The target is an immunity MXAN-0049 domain-containing protein from a Polyangiaceae bacterium. Its binding site spans a helix bearing Y21, I24 and R25, strands bearing L8, W127 and D173, and loops bearing S64, F65 and H152.

Target sequence: MTAIYGTLNAKGYEIVTCESYDDIRQLADLGGTSRKGDWTPARVERTRPSRRGGNKPADLPQSSFAFIMRRPAVDALQDIIDTHGEVLPLATTDNVELFVFNPRFVIDAFDRERSTYEQIPGTSTLWIRKYVFIESAIRGIDIFRMPIPGAHSLFFSDRFVERVKAAKLKGTDFIKLWSSE

Starting binder, a 74-residue minibinder with three helices: MSKKQKDFILKQEFSYIIFSLVDIVIFNPKADISFLDAAEDVLKKYKDKYEEFFGPKAYKRNLDTLKELKEKKK

Co-folded model of the target and the binder:
Amino acid sequence: MTAIYGTLNAKGYEIVTCESYDDIRQLADLGGTSRKGDWTPARVERTRPSRRGGNKPADLPQSSFAFIMRRPAVDALQDIIDTHGEVLPLATTDNVELFVFNPRFVIDAFDRERSTYEQIPGTSTLWIRKYVFIESAIRGIDIFRMPIPGAHSLFFSDRFVERVKAAKLKGTDFIKLWSSE
Amino acid sequence: MSKKQKDFILKQEFSYIIFSLVDIVIFNPKADISFLDAAEDVLKKYKDKYEEFFGPKAYKRNLDTLKELKEKKK
């Protein structure tokens, strides 16, 4: 059985916000191509998700659509990082070390026959209501991005989620979107 | 569908607003924004959830940008 997960911030933990639209675009453009040779760190800030919510330090602080990691998370997941992409440094205002994951795998694994979605008129953007994935397209892959406007975030395997839990990494809530049964 | 699955879907829909603003601000300042006509009301209605996903600075920035773009369109 295969299952695919998306991410939300874990209650009580910090999140990460980009300082500008240019920073957002730089992170949104990641995927499929190494940037180690020409990367200028995007500028980000660790922040409280709301005035009343908790703000505990996160190993995996949530961002809009980027997968962001502190050093303990990078160390714990290094083997997956090495086979699935790379990490690139971010610039923070308080000198806390943060990295963004740049995925190697950009795969259109979206099953348009079994998924529920609407295409926004005049665009290629999809408003997806129910995710169904093509299992054969992602077999053996733990982290991928889809080249689909409207589904810009990263998607994760069961195996990846189990590695995060085993390493006790905090800050991200993994949400099952689909399983092959 | 679970509450968390609904929240994930909502986050993706808000991300569309964010990417649309990025595109307009950086690449295409004269783009047609008619499909965003209701977006200000949506952001205000879901302020707490939007801030939960993206933070209060992101909410303020996106709301201000949207207001500015709508004023320019008129």

All structures and binding effects here are computed estimates, which only experiments could confirm. Each trial mutates the template, the best binder so far.

## Trial 1

Q: Binder F8 packs against target G6, Y131, F155 and L177, I18 against I24, and F54 against S64, while R61 hydrogen-bonds to the target's C18 and E19 backbone. What does F8→I/I18→R/F54→Y/R61→Y do?

A: Predicted affinity decreases sharply. No reliable pose emerges, so the cause cannot be traced.

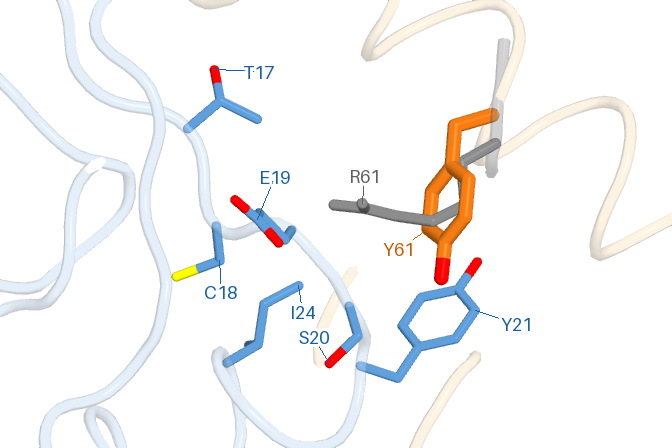
R61→Y, overlaid on the earlier pose near target C18, E19 and Y21, with the old side chain gray, the new one orange and target residues blue. Here and below, any dashes link polar atoms that lie close in one sampled model; the text follows the consensus of the predictions, so the two can differ.

## Trial 2

Q: Binder D7 grazes target L8, Q12 hydrogen-bonds to S153, F53 packs against L8, and K57 forms a salt bridge with E45. How does D7→V/Q12→R/F53→K/K57→R fare?

A: It is predicted to bind far more weakly, and its placement is uncertain. Putting charge at hydrophobic position 53 may contribute.

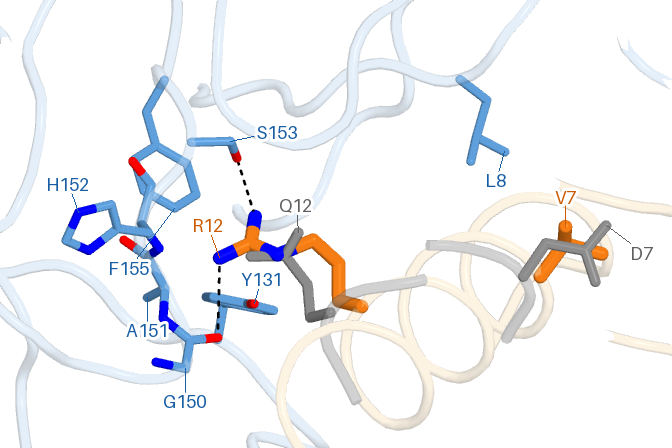
Q12→R and D7→V near target L8, H152 and S153.

## Trial 3

Q: Binder F53 rests on target L8, and T65 hydrogen-bonds to target Y21. What follows from F53→L/T65→I?

A: Predicted affinity decreases. Binder L53 only brushes target N9, and I65 packs against Y21 but lacks a hydroxyl to bond with it. Either loss could be responsible.

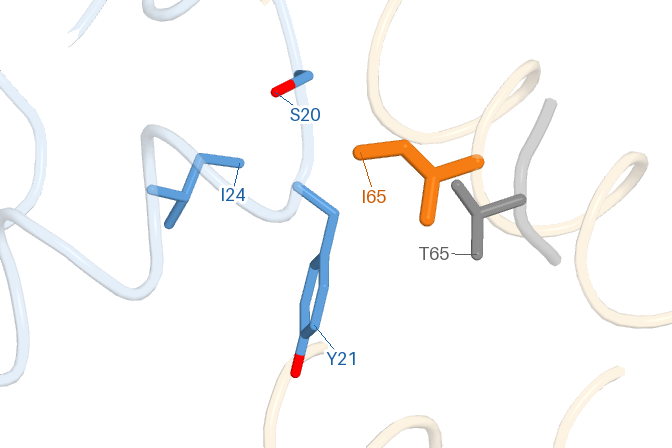
T65→I beside target Y21, with the old binder overlaid on the new pose.

## Trial 4

Q: Binder K4 and K57 form salt bridges with target D173 and E45, respectively. What does K4→R/K57→Y change?

A: Predicted affinity holds steady. Binder R4 keeps its bridge and reaches the target's N9 backbone, while Y57 trades its bridge for a hydrogen bond to the E19 backbone. Gains and losses may cancel.

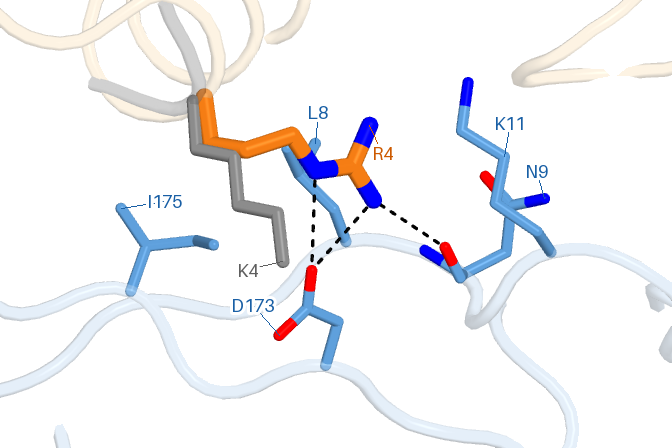
K4→R near target N9, D173 and I175.

## Trial 5

Q: Binder F19 packs against target A28, F65 and H152. F54 touches target S64 and bonds to T17 through its own backbone. What happens with F19→A/F54→Y?

A: The variant is predicted to bind much more weakly. Binder A19 makes no lasting contact, whereas Y54 keeps both of its own. The emptied hydrophobic patch is a likely cause, though the added hydroxyl could also matter.

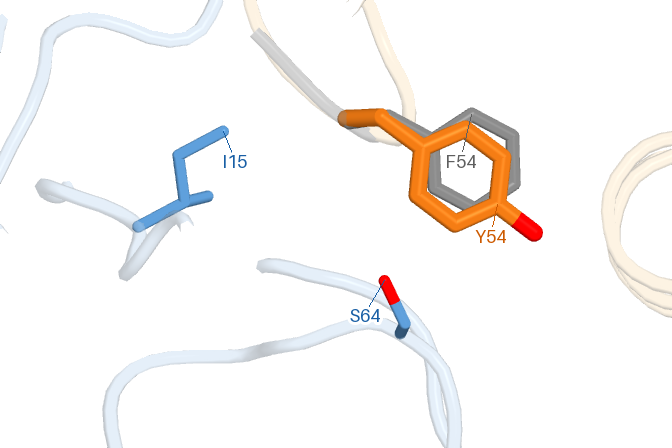
F54→Y near target I15 and S64.

## Trial 6

Q: Binder F8 lies against target G6, Y131, F155 and L177, and N62 hydrogen-bonds to target Y21. What is the effect of F8→Y/N62→D?

A: Predicted affinity increases, and this becomes the template. Binder Y8 keeps that packing except against F155, and D62 still bonds to Y21. A carboxylate may accept the tyrosine's hydrogen bond more strongly, but neither mutation is tested alone.

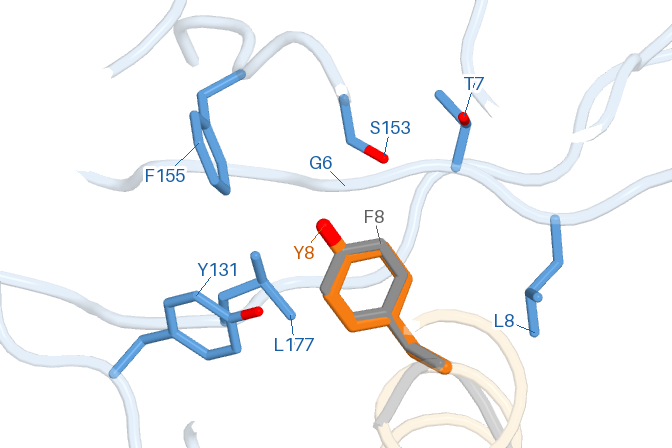
F8→Y among target G6, Y131, F155 and L177.

## Trial 7

Q: Binder K4 and K57 pair with target D173 and E45, D7 skims L8, and F54 touches S64. How does K4→I/D7→N/F54→Y/K57→Q compare?

A: There is a large decrease in predicted affinity. Both salt bridges disappear, though binder Q57 hydrogen-bonds to target E45 and T47. The lost charges may matter, as may Y54, now present in three heavy losses.

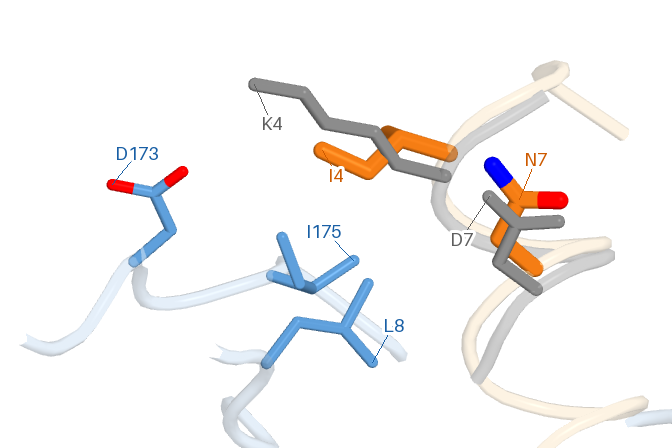
K4→I and D7→N near target L8, D173 and I175.

## Trial 8

Q: Binder Y16 packs against target I120, T125 and W127, and V22 against Y21, I24 and R25. What comes of Y16→Q/V22→A?

A: Predicted binding is essentially unchanged. Binder Q16 hydrogen-bonds to target H152 and the G150 backbone, perhaps offsetting the lost ring, and A22 still reaches all three partners.

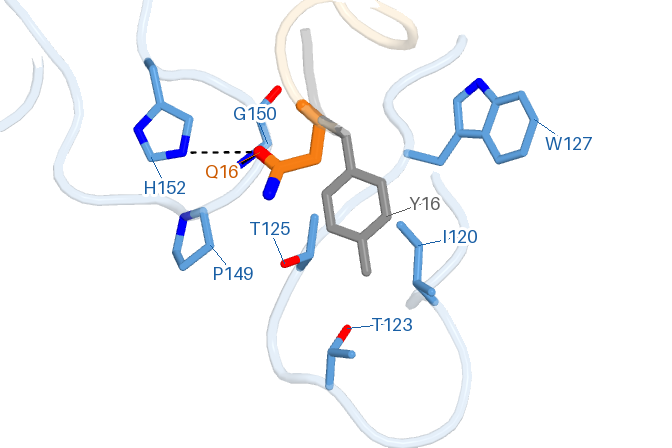
Y16→Q near target T125, G150 and H152.

## Trial 9

Q: Binder F27 packs against target R25 and F53 against L8, while A58 grazes T17 and T65 bonds to Y21. What does F27→M/F53→W/A58→T/T65→I do?

A: Predicted affinity decreases steeply. Binder M27 and T58 keep similar contacts, but W53 barely reaches target L8 and I65 loses the hydrogen bond. As in trial 3, positions 53 and 65 are plausible causes.

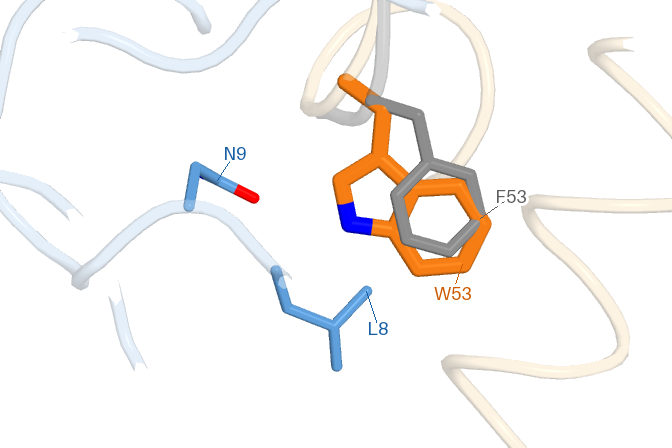
F53→W near target L8 and N9.

## Trial 10

Q: Binder K4 pairs with target D173, and F19 lies against I24, A28, F65 and H152. How does K4→D/F19→Y fare?

A: Predicted affinity stays about level. Binder D4 loses the salt bridge, while Y19 keeps most of its packing and hydrogen-bonds to target D29. Either the bridge matters little or the new bond compensates.

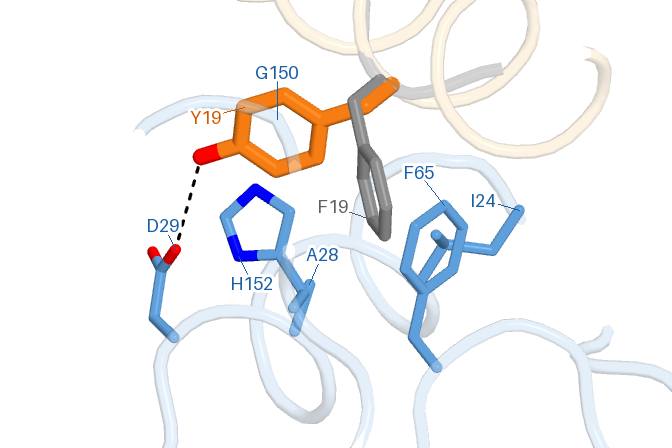
F19→Y near target A28, D29, F65 and H152.

## Trial 11

Q: Binder D7 skims target L8, I18 touches I24, F19 covers the patch around F65, and K57 pairs with E45. What follows from D7→S/I18→A/F19→I/K57→G?

A: The design is predicted to bind far more weakly. Binder A18 and G57 lose steady contact, and I19 retains only target H152. Reduced hydrophobic packing probably contributes, and glycine may destabilize the third helix.

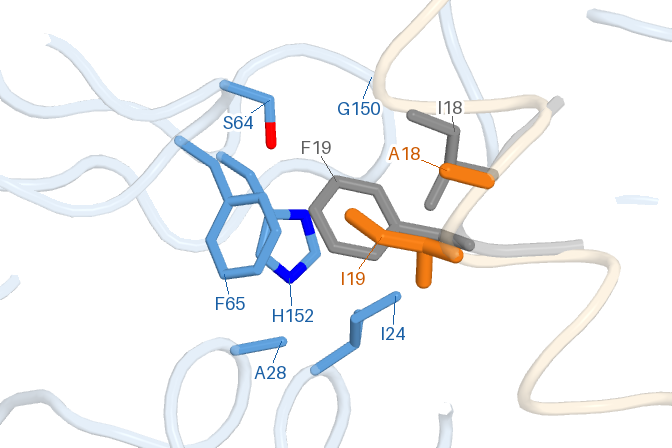
F19→I and I18→A near target I24, F65 and H152.

## Trial 12

Q: Binder F27 rests on target R25, and P56 lightly touches T47, R48 and P49. What does F27→S/P56→W change?

A: Predicted affinity hardly moves. Binder S27 hydrogen-bonds to target R25, and W56 packs against R48 and R51 and bonds to T47 and P49. Contacts lost elsewhere, including binder E52's bond to P49, may offset these.

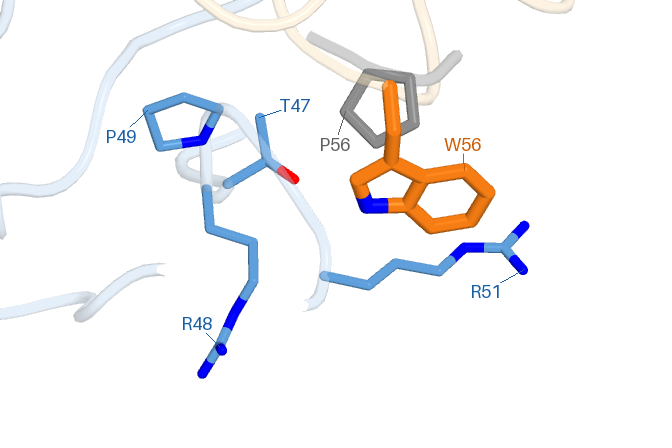
P56→W beside target T47, R48, P49 and R51.

## Trial 13

Q: Binder K4 pairs with target D173, while Y16, F19 and F54 pack against W127, F65 and S64, respectively. What happens with K4→R/Y16→F/F19→L/F54→L?

A: It is predicted to bind about as tightly as the template. All four contacts survive, suggesting that leucine can replace the rings at 19 and 54.

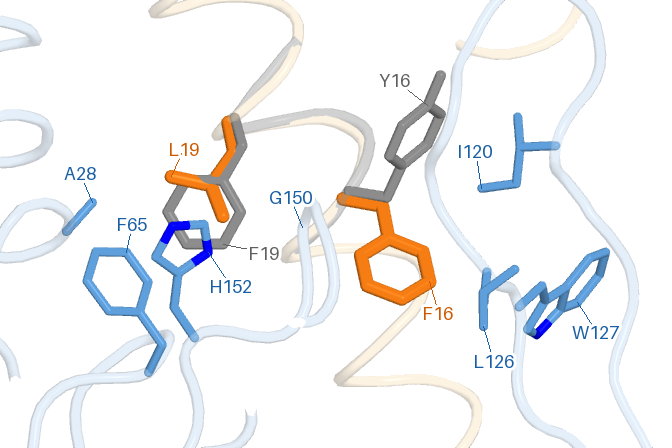
F19→L and Y16→F near target F65, W127 and H152.

## Trial 14

Q: Binder E13 forms a salt bridge with target R129, F19 and F54 pack against F65 and S64, and D23 has no stable partner. What is the effect of E13→R/F19→L/D23→N/F54→L?

A: This variant is predicted to bind more tightly and becomes the template. Binder R13 packs against target W127, both leucines keep those contacts, and N23 remains free. Since trial 13 also has the leucines, R13 or N23 may supply the gain, perhaps through arginine's attraction to an aromatic ring, but neither is isolated.

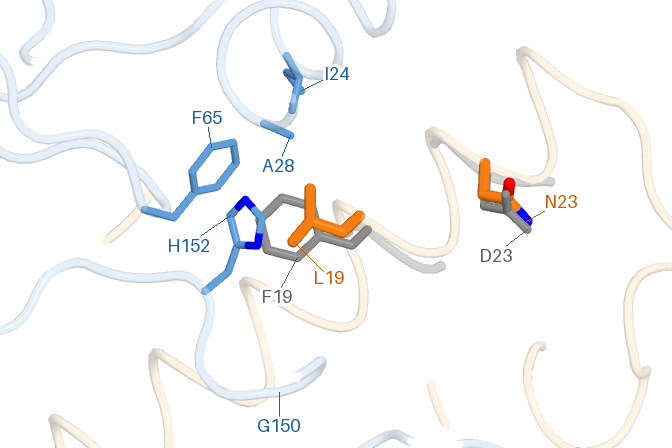
F19→L and D23→N near target I24, F65 and H152.

## Trial 15

Q: Binder L21 and R61 both pack against target Y21, and R61 also hydrogen-bonds to the C18 backbone. How does L21→F/R61→K compare?

A: Predicted affinity decreases. Both new residues touch target Y21, but the C18 bond is gone. Arginine's longer reach may matter, although the bulkier F21 could share the blame.

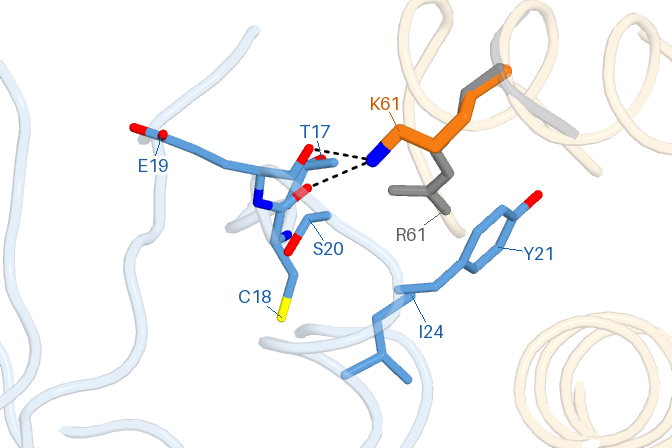
R61→K near target C18 and Y21.

## Trial 16

Q: Binder Y16 packs against target I120, T125 and W127, while F35 has no lasting contact. What comes of Y16→Q/F35→T?

A: Predicted affinity is little changed. Binder Q16 keeps only target T125, and T35 grazes P121. Binder I9 now contacts W127, possibly compensating.

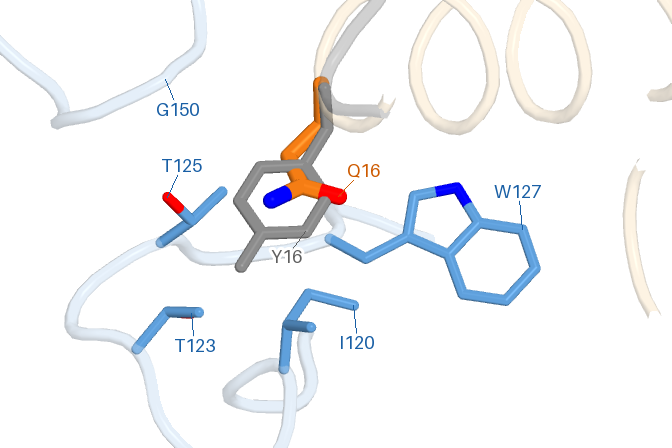
Y16→Q near target I120, T125 and W127.

## Trial 17

Q: Binder Y16 still touches target I120, T125 and W127, and V22 touches Y21, I24 and R25. What does Y16→Q/V22→A do on this template?

A: Predicted binding again stays about the same. Binder Q16 packs against target I120 and T125, and A22 keeps its partners, so neither position appears to need its original bulk.

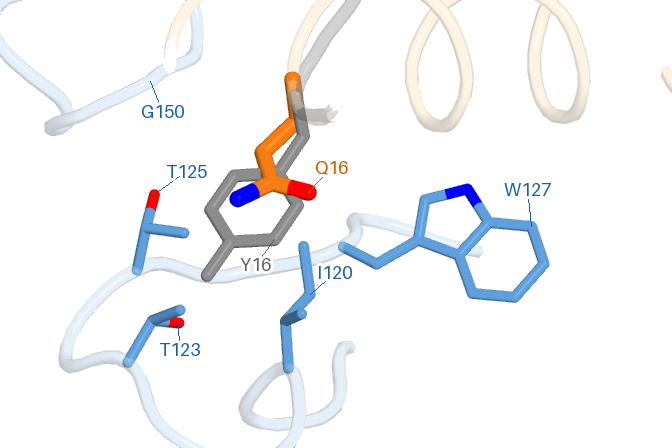
Y16→Q beside target I120, T123 and T125.

## What the target wants

The best design comes from trial 14 and carries F8→Y/E13→R/F19→L/D23→N/F54→L/N62→D. It is predicted to bind far more tightly than the starting binder, with a confidently modelled interface.

Final sequence: MSKKQKDYILKQRFSYIILSLVNIVIFNPKADISFLDAAEDVLKKYKDKYEEFLGPKAYKRDLDTLKELKEKKK

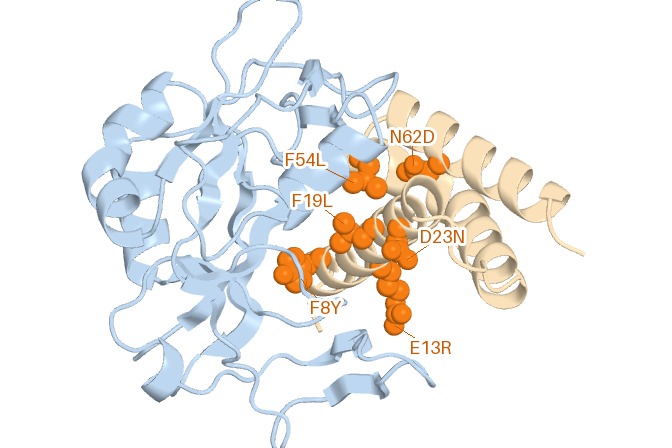
The final complex, with the target pale blue, the binder pale orange and side chains that differ from the start as orange spheres.

Because mutations come in groups, preferences at single positions are inferred. Along the binder's first helix, the predictions favor tyrosine at 8 against target Y131 and L177, arginine at 13 against W127, and a hydrophobic residue at 18 against I24. Leucine, phenylalanine or tyrosine at 19 suits the F65 and H152 patch.

Further along, they favor phenylalanine at 53 against target L8 and leucine or phenylalanine at 54 against S64. Binder R61 bonds to the target's C18 backbone, while D62 and T65 hydrogen-bond to Y21. Positions 4, 16, 22, 27 and 56 tolerate some variety.

The predictions argue against alanine or isoleucine at 19, tyrosine at 54, isoleucine at 65, and replacing F53 or R61, all of which appear only in designs predicted to bind more weakly.